How does a small helical protein grip a surface rich in charged and polar groups, when water already satisfies them so well? That was the problem posed by this site on molybdenum cofactor biosynthesis protein B from Pseudomonadota, a patch built mostly of helices and loops.

The target sequence was: MSKIDTNLPFLPVRIAVLTVSDSRTLETDTSGAALVARLEGAGHVLADRSIISDDADKIAAQLRKWIADPQVDVVITNGGTGVTGRDVTPEAFESVLEKRIEGFGELFRMLSYRKIGTSTIQSRALAGVAGGTYLFALPGSTGAVKDGWDDILVFQLDSRHRPCNFVELMPRLREGLKGNGHHD

The starting design, a 68-residue minibinder, was: MTPEQREYIKKNVKEELADLKALAEATGNPKVKDLMKLYEDMVALVDGGNVTDEEILAIMEEQEKLYQ

Co-folded model of the target and the binder:
Amino acid sequence: MSKIDTNLPFLPVRIAVLTVSDSRTLETDTSGAALVARLEGAGHVLADRSIISDDADKIAAQLRKWIADPQVDVVITNGGTGVTGRDVTPEAFESVLEKRIEGFGELFRMLSYRKIGTSTIQSRALAGVAGGTYLFALPGSTGAVKDGWDDILVFQLDSRHRPCNFVELMPRLREGLKGNGHHD
Amino acid sequence: MTPEQREYIKKNVKEELADLKALAEATGNPKVKDLMKLYEDMVALVDGGNVTDEEILAIMEEQEKLYQ
Repeated sequence: MSKIDTNLPFLPVRIAVLTVSDSRTLETDTSGAALVARLEGAGHVLADRSIISDDADKIAAQLRKWIADPQVDVVITNGGTGVTGRDVTPEAFESVLEKRIEGFGELFRMLSYRKIGTSTIQSRALAGVAGGTYLFALPGSTGAVKDGWDDILVFQLDSRHRPCNFVELMPRLREGLKGNGHHD
Repeated sequence: MTPEQREYIKKNVKEELADLKALAEATGNPKVKDLMKLYEDMVALVDGGNVTDEEILAIMEEQEKLYQ
């Protein structure tokens, strides 16, 4: 059984939040706000927050900016993960990711199935690594963002979570990368 | 619809209303107030004691439209 080990040090991570939407603003983006409240409530740091339209090139450009930024450890997006022609977040992720974390999308849909049934099959949630940065794409609804954080990321982004967590692996993400410069 | 799915939707609409109330108070934004009123109707329906599977499905469909 997994647990938080309070004898281990908590190591805050710096998280950038992206909302992918043609219509939301910071004043109306309940999904982004819920994610920010959760990450800060857990003791992490909001590194940046943006809203970008459903445009694969613009999304990819923002992701590349954060991947290159030594002040950003984790990127979490919401929106654009469906199957319609306007849903392009997975394609933007594919263009920037170096490694896929296949288990994230699998686990998200498995847990979501219990909540929304087979509708979860339409959600293309995914995750991966580029450079020294973790990236997670969540669906756009506030419920899906809460599920992604509360069921998975709250634990995997906690350095005290046993038997393993993504934070403990961060110093090793850049192992074997050619010509890679200093990373914090 | 399973009992777990029903309880998830009921919980979700109540939590969303609470979030929207806080956001409306902080910003005064009329779009947030409109969303709050929509969720007030959803909460009233699920708290009414005899919410049906069809009513829960209608709530789920309306939520999906908000994120399209």

All the structures and binding effects we will discuss came from computational prediction, with none measured at the bench. The binder had three helices and laid the first along the site. A script chose the substitutions, and each trial was compared with the parent sequence, meaning the best design up to that point.

## Trial 1: E16→W

We begin on the binder's first helix, where E16 hydrogen-bonded to target T30 and rested against T142. Modeling suggested that, upon E16→W, the binder lost affinity for the target. No reliable pose emerged, but a bulky indole probably could not replace a carboxylate between those threonines.

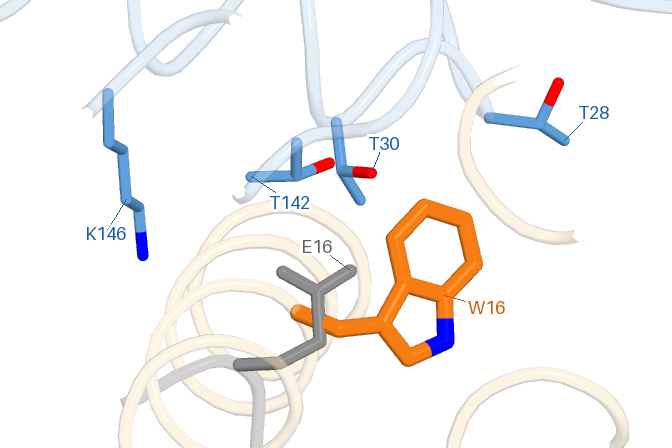
E16→W, with the variant laid onto the earlier pose near target T28, T30, T142 and K146, showing the old side chain in gray, the new in orange and target residues in blue. Throughout, dashed lines are the polar contacts of just the one model drawn; some don't hold up in repeat predictions, and the text doesn't count them.

## Trial 2: D19→N

Binder D19 formed a salt bridge with target K146. For D19→N, the model expected binding to fall, and it could not place the binder with confidence. Asparagine has nearly the same shape, so the missing charge was the likely cause.

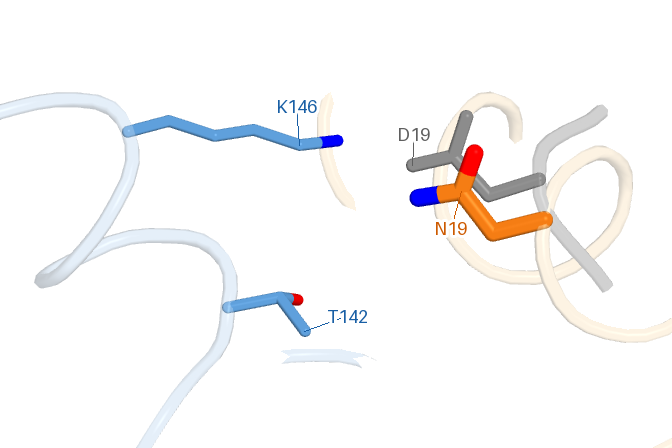
D19→N beside target T142 and K146.

## Trial 3: K14→R/T27→H

Neither K14 nor T27, both on the binder's first helix, had a steady partner on the target. The binder with K14→R/T27→H was predicted to outbind the parent sequence by a wide margin, and it became the new parent.

H27 now lay against target E27, plausibly because an imidazole suits a neighboring carboxylate. Binder E16 and D19 settled against target T30, and E16 gained a hydrogen bond to T142, while binder M60 left target I116. R14 found no partner, though this trial alone could not divide the credit.

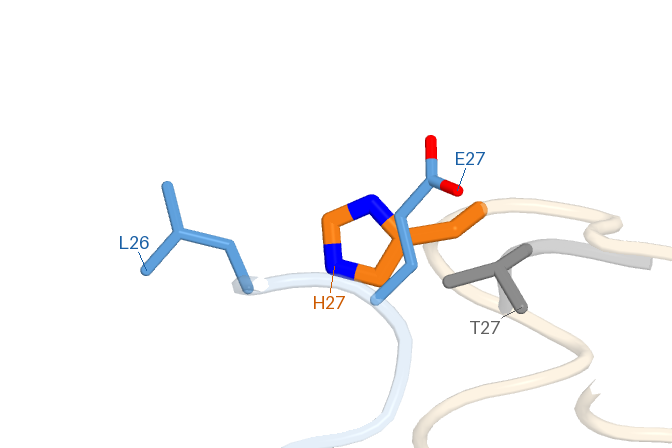
T27→H beside target L26 and E27.

## Trial 4: K11→R

Binder K11, on the same helix, made no lasting contact with the target. The prediction classed K11→R as affinity-preserving, and the parent stayed. Arginine kept the charge and likewise engaged nothing.

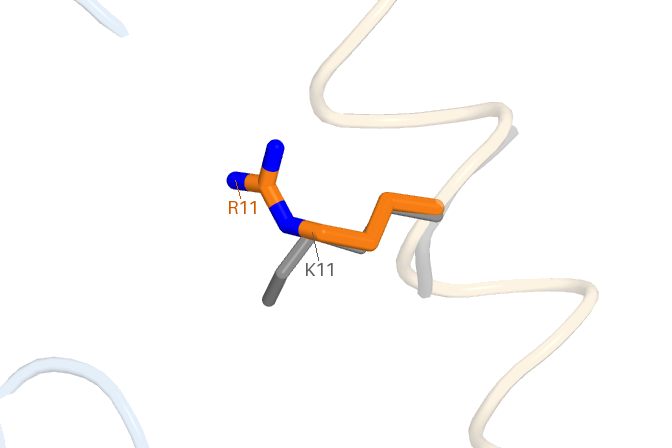
K11→R, with no target residue near enough to draw.

## Trial 5: N12→T/H27→R

Binder N12 grazed target G143, while H27 leaned on target E27. Modeling suggested that N12→T/H27→R cost the binder affinity. T12 still grazed G143, but R27 held no steady contact. Offering a positive charge to the target's glutamate was apparently not enough, although T12 may have shared the blame.

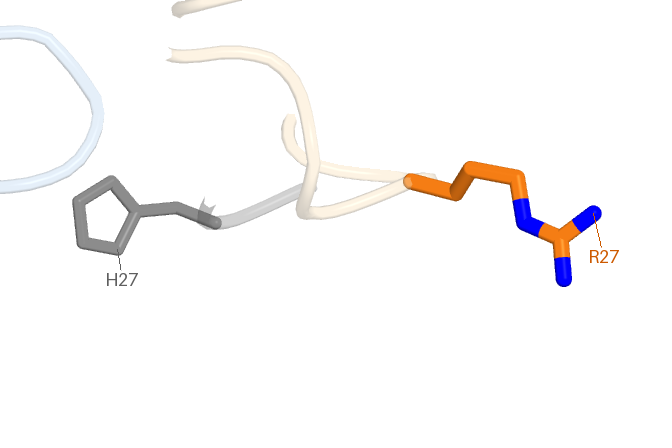
H27→R, with the old binder laid onto the new pose and no target residue near enough to draw.

## Trial 6: L35→A/M60→Q

L35, on the binder's second helix, brushed target T28, and M60, on the third, no longer had a partner. For L35→A/M60→Q, the model expected binding to hold, and the pair was not kept.

Neither new residue engaged the target. Binder H27 gained a hydrogen bond to the backbone of target L26, while binder N29 slipped off target E27. Both substituted positions seemed peripheral.

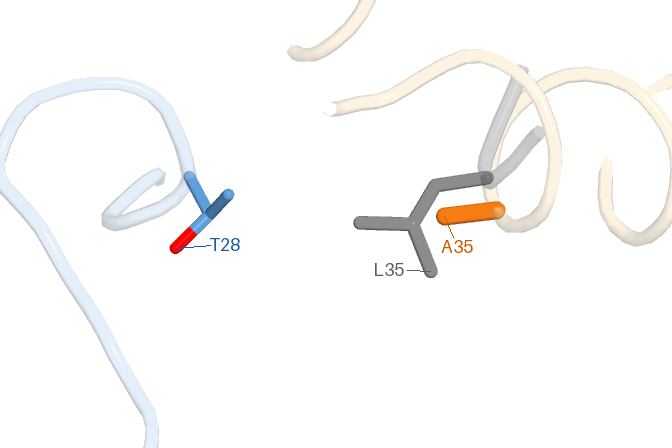
L35→A beside target T28.

## Trial 7: L23→M/H27→T

On the first helix, binder L23 sat against target T28 and T30, and H27 against target E27. The binder with L23→M/H27→T was predicted to underperform the parent sequence.

M23 kept leucine's contacts and reached E27, which T27 also touched. Binder E16 and D19 lost their packing against target T30, while E16 met target T142 and binder M60 returned to target I116. Perhaps the helix had shifted to a less favorable seat.

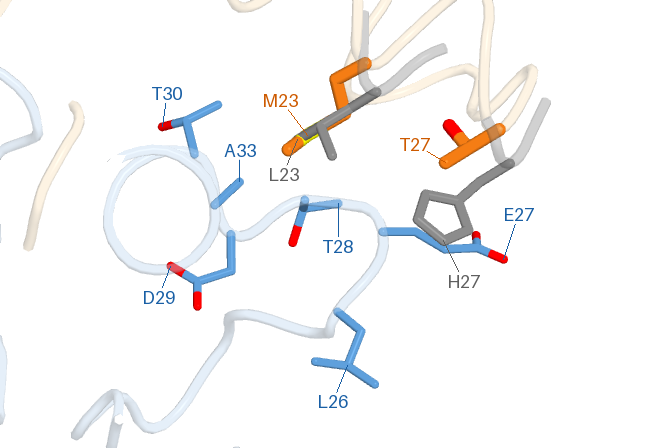
L23→M/H27→T near target E27, T28 and T30.

## Trial 8: E4→W/Y8→E

Near the binder's N-terminus, E4 formed a salt bridge with target R114. Binder Y8 nestled against target K115, I116 and D147, hydrogen-bonding to the last. E4→W/Y8→E was computed to be strongly affinity-lowering, with no dependable pose. Losing the ring and putting an acid beside D147 looked costly, but the salt bridge was removed at the same time.

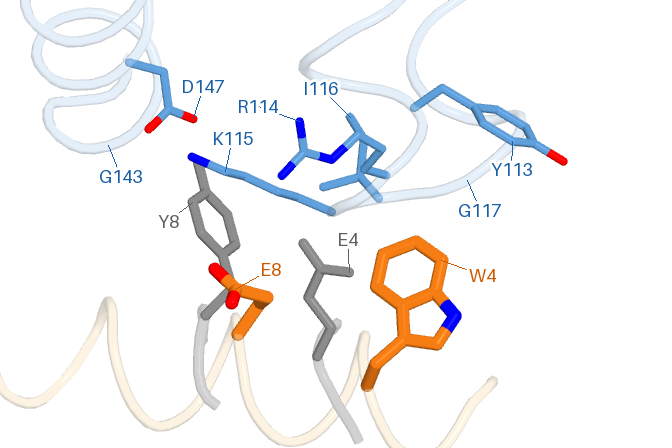
E4→W/Y8→E near target R114, K115, I116 and D147.

## Trial 9: D19→Q

By now, binder D19 touched target T30 as well as pairing with K146. Modeling suggested that, upon D19→Q, the binder lost much of its affinity, and its placement became uncertain. Both a short and a long neutral amide had now fallen short here, which pointed to a need for the charge.

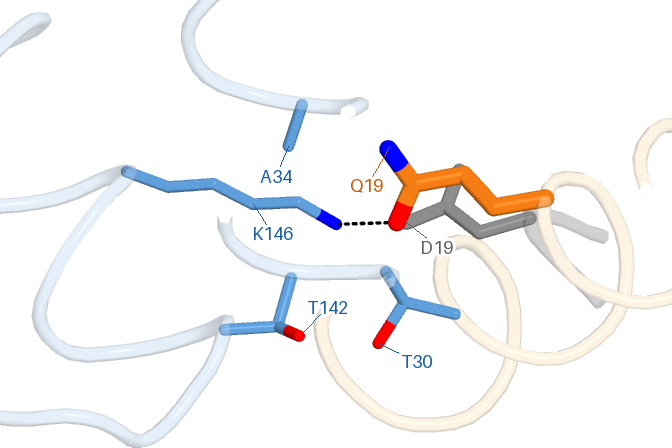
D19→Q near target T30, A34, T142 and K146.

## Trial 10: E15→D/L20→F

Binder E15 also formed a salt bridge with target K146, and L20, farther along the first helix, touched target T30. For E15→D/L20→F, binding was expected to fall.

F20 still met T30, but D15 hardly reached K146. Binder E4 lost its bridge to target R114, and E16 its packing against T30. Aspartate was probably too short, though a cost from phenylalanine could not be excluded.

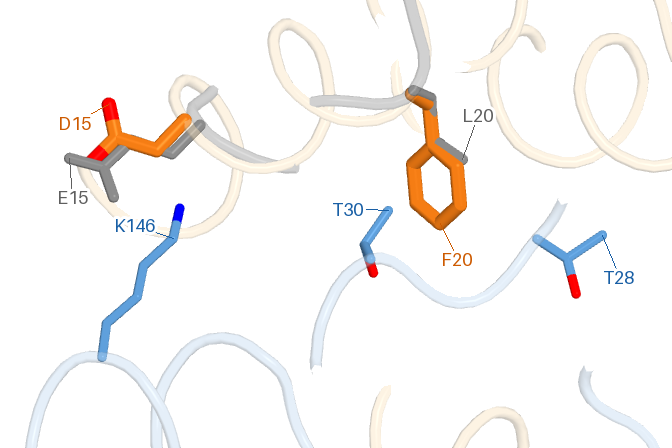
E15→D/L20→F near target T28, T30 and K146.

## Trial 11: L20→Y

Here binder L20, the neighbor of target T30, was changed alone. The binder with L20→Y outbound the parent sequence in the prediction and was carried forward. Y20 kept the T30 contact and added a hydrogen bond to target R24, although binder E16 lost its packing against T30. The likely advantage was a hydroxyl that could reach a polar partner while the ring did leucine's job.

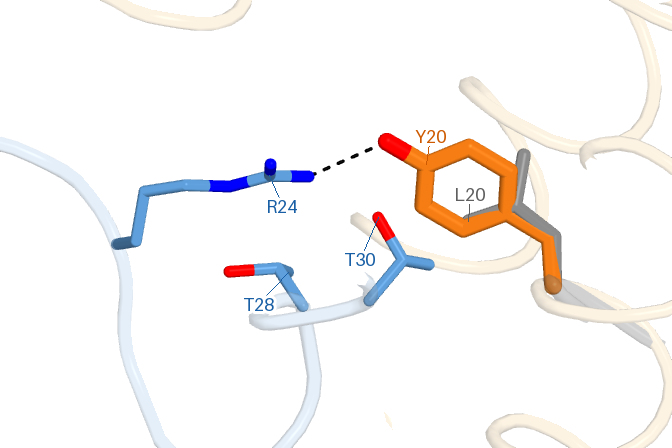
L20→Y near target R24, T28 and T30.

## Trial 12: E15→N

Binder E15 was still paired with target K146. The model marked E15→N as strongly affinity-lowering. N15 only skimmed the lysine, and binder Y20 lost its hydrogen bond to target R24. Taken with the aspartate variant, this suggested that position 15 needed reach, and probably charge too.

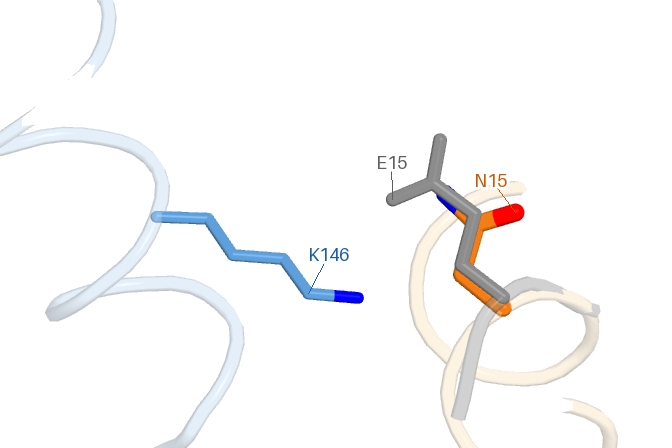
E15→N beside target K146.

## Trial 13: H27→T

This substitution restored the starting threonine where binder H27 met target E27. Modeling suggested that, upon H27→T, affinity dropped steeply. T27 scarcely touched E27, and the bond from binder Y20 to target R24 disappeared. With the change isolated, we can say that histidine mattered in the model, perhaps by steadying this end of the helix against the target's loop.

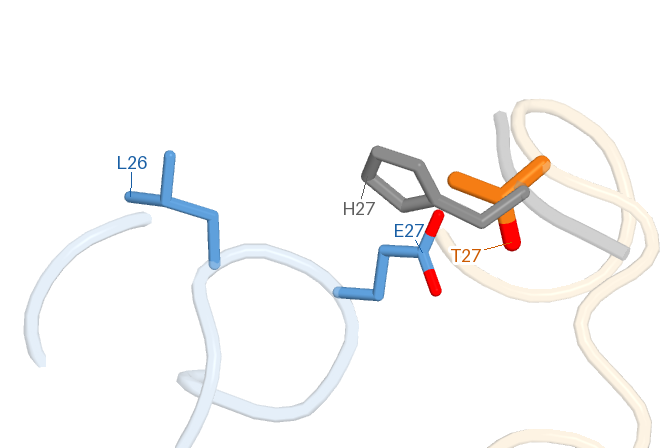
H27→T beside target L26 and E27.

## Trial 14: E16→N/Y67→A

Binder E16 hydrogen-bonded to target T30 and T142, while Y67, on the third helix, covered target R24, G140 and S141. For E16→N/Y67→A, the model expected binding to weaken.

N16 made only glancing contact with T142, A67 had no steady partner, and binder Y20 lost its bond to R24. Both replacements were presumably too short, but their costs could not be separated.

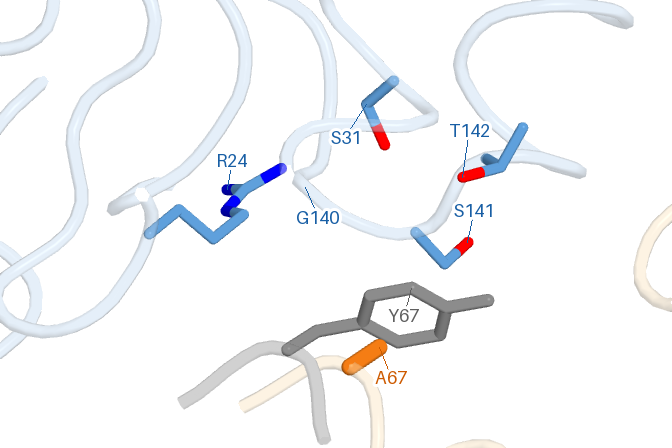
Y67→A near target R24, G140, S141 and T142.

## Trial 15: K37→D/A44→N

K37 and A44, on the binder's second helix, had no stable contact with the target. The binder with K37→D/A44→N was predicted to match the parent sequence, which was retained. Binder V32 came off target T28, but the new residues stayed outside the interface, which probably explains why even a charge reversal was tolerated.

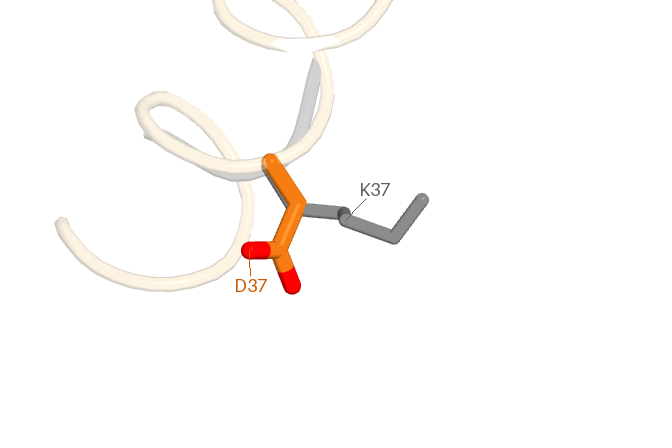
K37→D, with no target residue near enough to draw.

## Trial 16: Q5→I/N29→Q

Binder Q5, early in the first helix, rested on target K115, and N29, in the following loop, on target E27. Q5→I/N29→Q was computed to be affinity-enhancing, and the variant became the parent sequence.

I5 lay against target I116, Q29 stayed on E27, and binder Q68 gained a main-chain hydrogen bond with the backbone of target D22. Burying isoleucine against isoleucine was an appealing explanation, but neither substitution was tested alone.

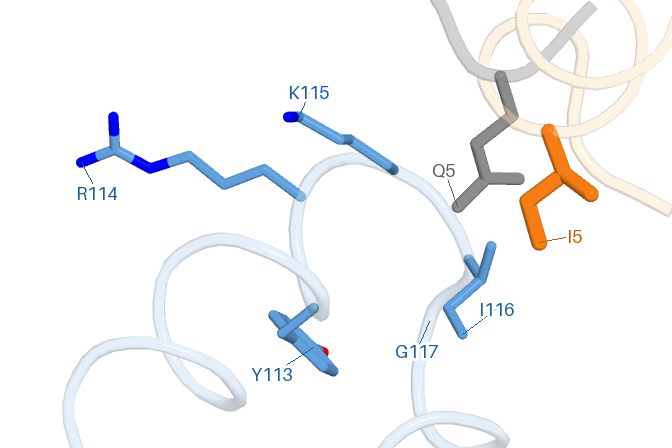
Q5→I near target R114, K115 and I116.

## Trial 17: H27→T/V32→T

Binder H27 touched target E27, and V32, on the second helix, touched target E27 and T28. Modeling suggested that, upon H27→T/V32→T, the binder lost a great deal of affinity, and no trustworthy pose remained. The missing histidine was the obvious suspect, though a more polar residue at 32 might have contributed.

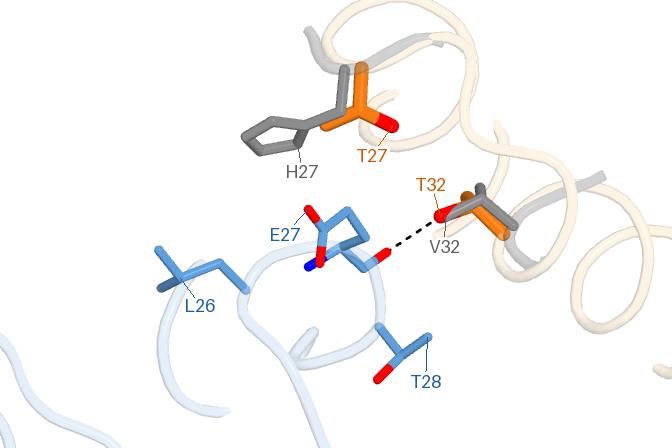
H27→T/V32→T near target L26, E27 and T28.

## Trial 18: H27→T

Now binder H27, still against target E27, was replaced with V32 left intact. For H27→T, the model expected binding to fall sharply, and again it could not settle on a pose. Losing the histidine was thus sufficient for a large predicted drop, and I5 and Q29 apparently could not compensate.

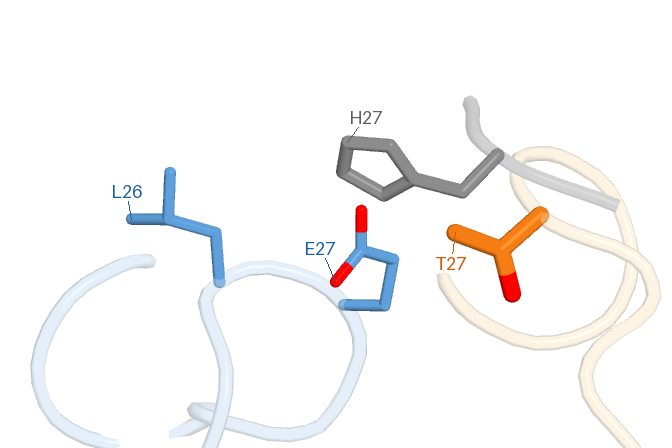
H27→T next to target L26 and E27.

## The resulting design and its lessons

The best design came from trial 16 and carried Q5→I/K14→R/L20→Y/T27→H/N29→Q. It was predicted to bind far better than the start, with a confidently modeled interface.

Its sequence was: MTPEIREYIKKNVREELADYKALAEAHGQPKVKDLMKLYEDMVALVDGGNVTDEEILAIMEEQEKLYQ

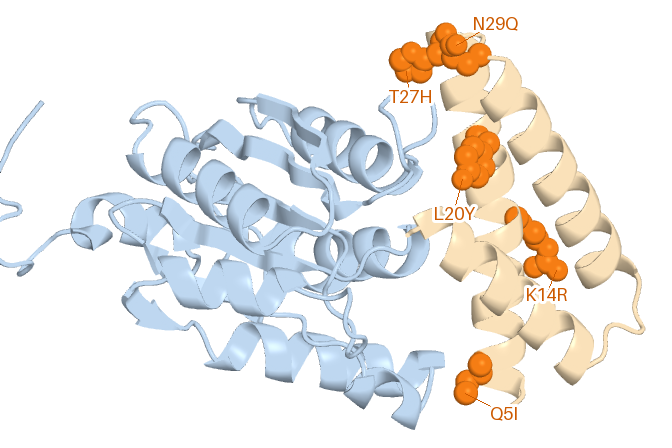
The final complex, with the target in pale blue, the binder in pale orange and side chains that differ from the start as orange spheres.

So what did this target want? The predictions favored an acidic middle on the binder's first helix: E15 and D19 pairing with target K146, and E16 hydrogen-bonding to target T30 and T142. Farther along, they favored histidine at 27 against target E27, and tyrosine at 20 against T30, although its hydrogen bond to target R24 was absent from the final model.

Packing completed the interface, with binder I5 and Y8 on target I116, binder L23, Q29 and V32 around target E27 and T28, and binder Y67 over target R24, G140 and S141. These positions were only changed alongside others, so their individual worth remained less certain.

Changes at binder positions 11, 35, 37, 44 and 60 made little predicted difference. What the predictions argued against was neutralizing or shortening the central acids, putting tryptophan at 16, giving up the histidine at 27 and, more tentatively, removing the rings at 8 and 67.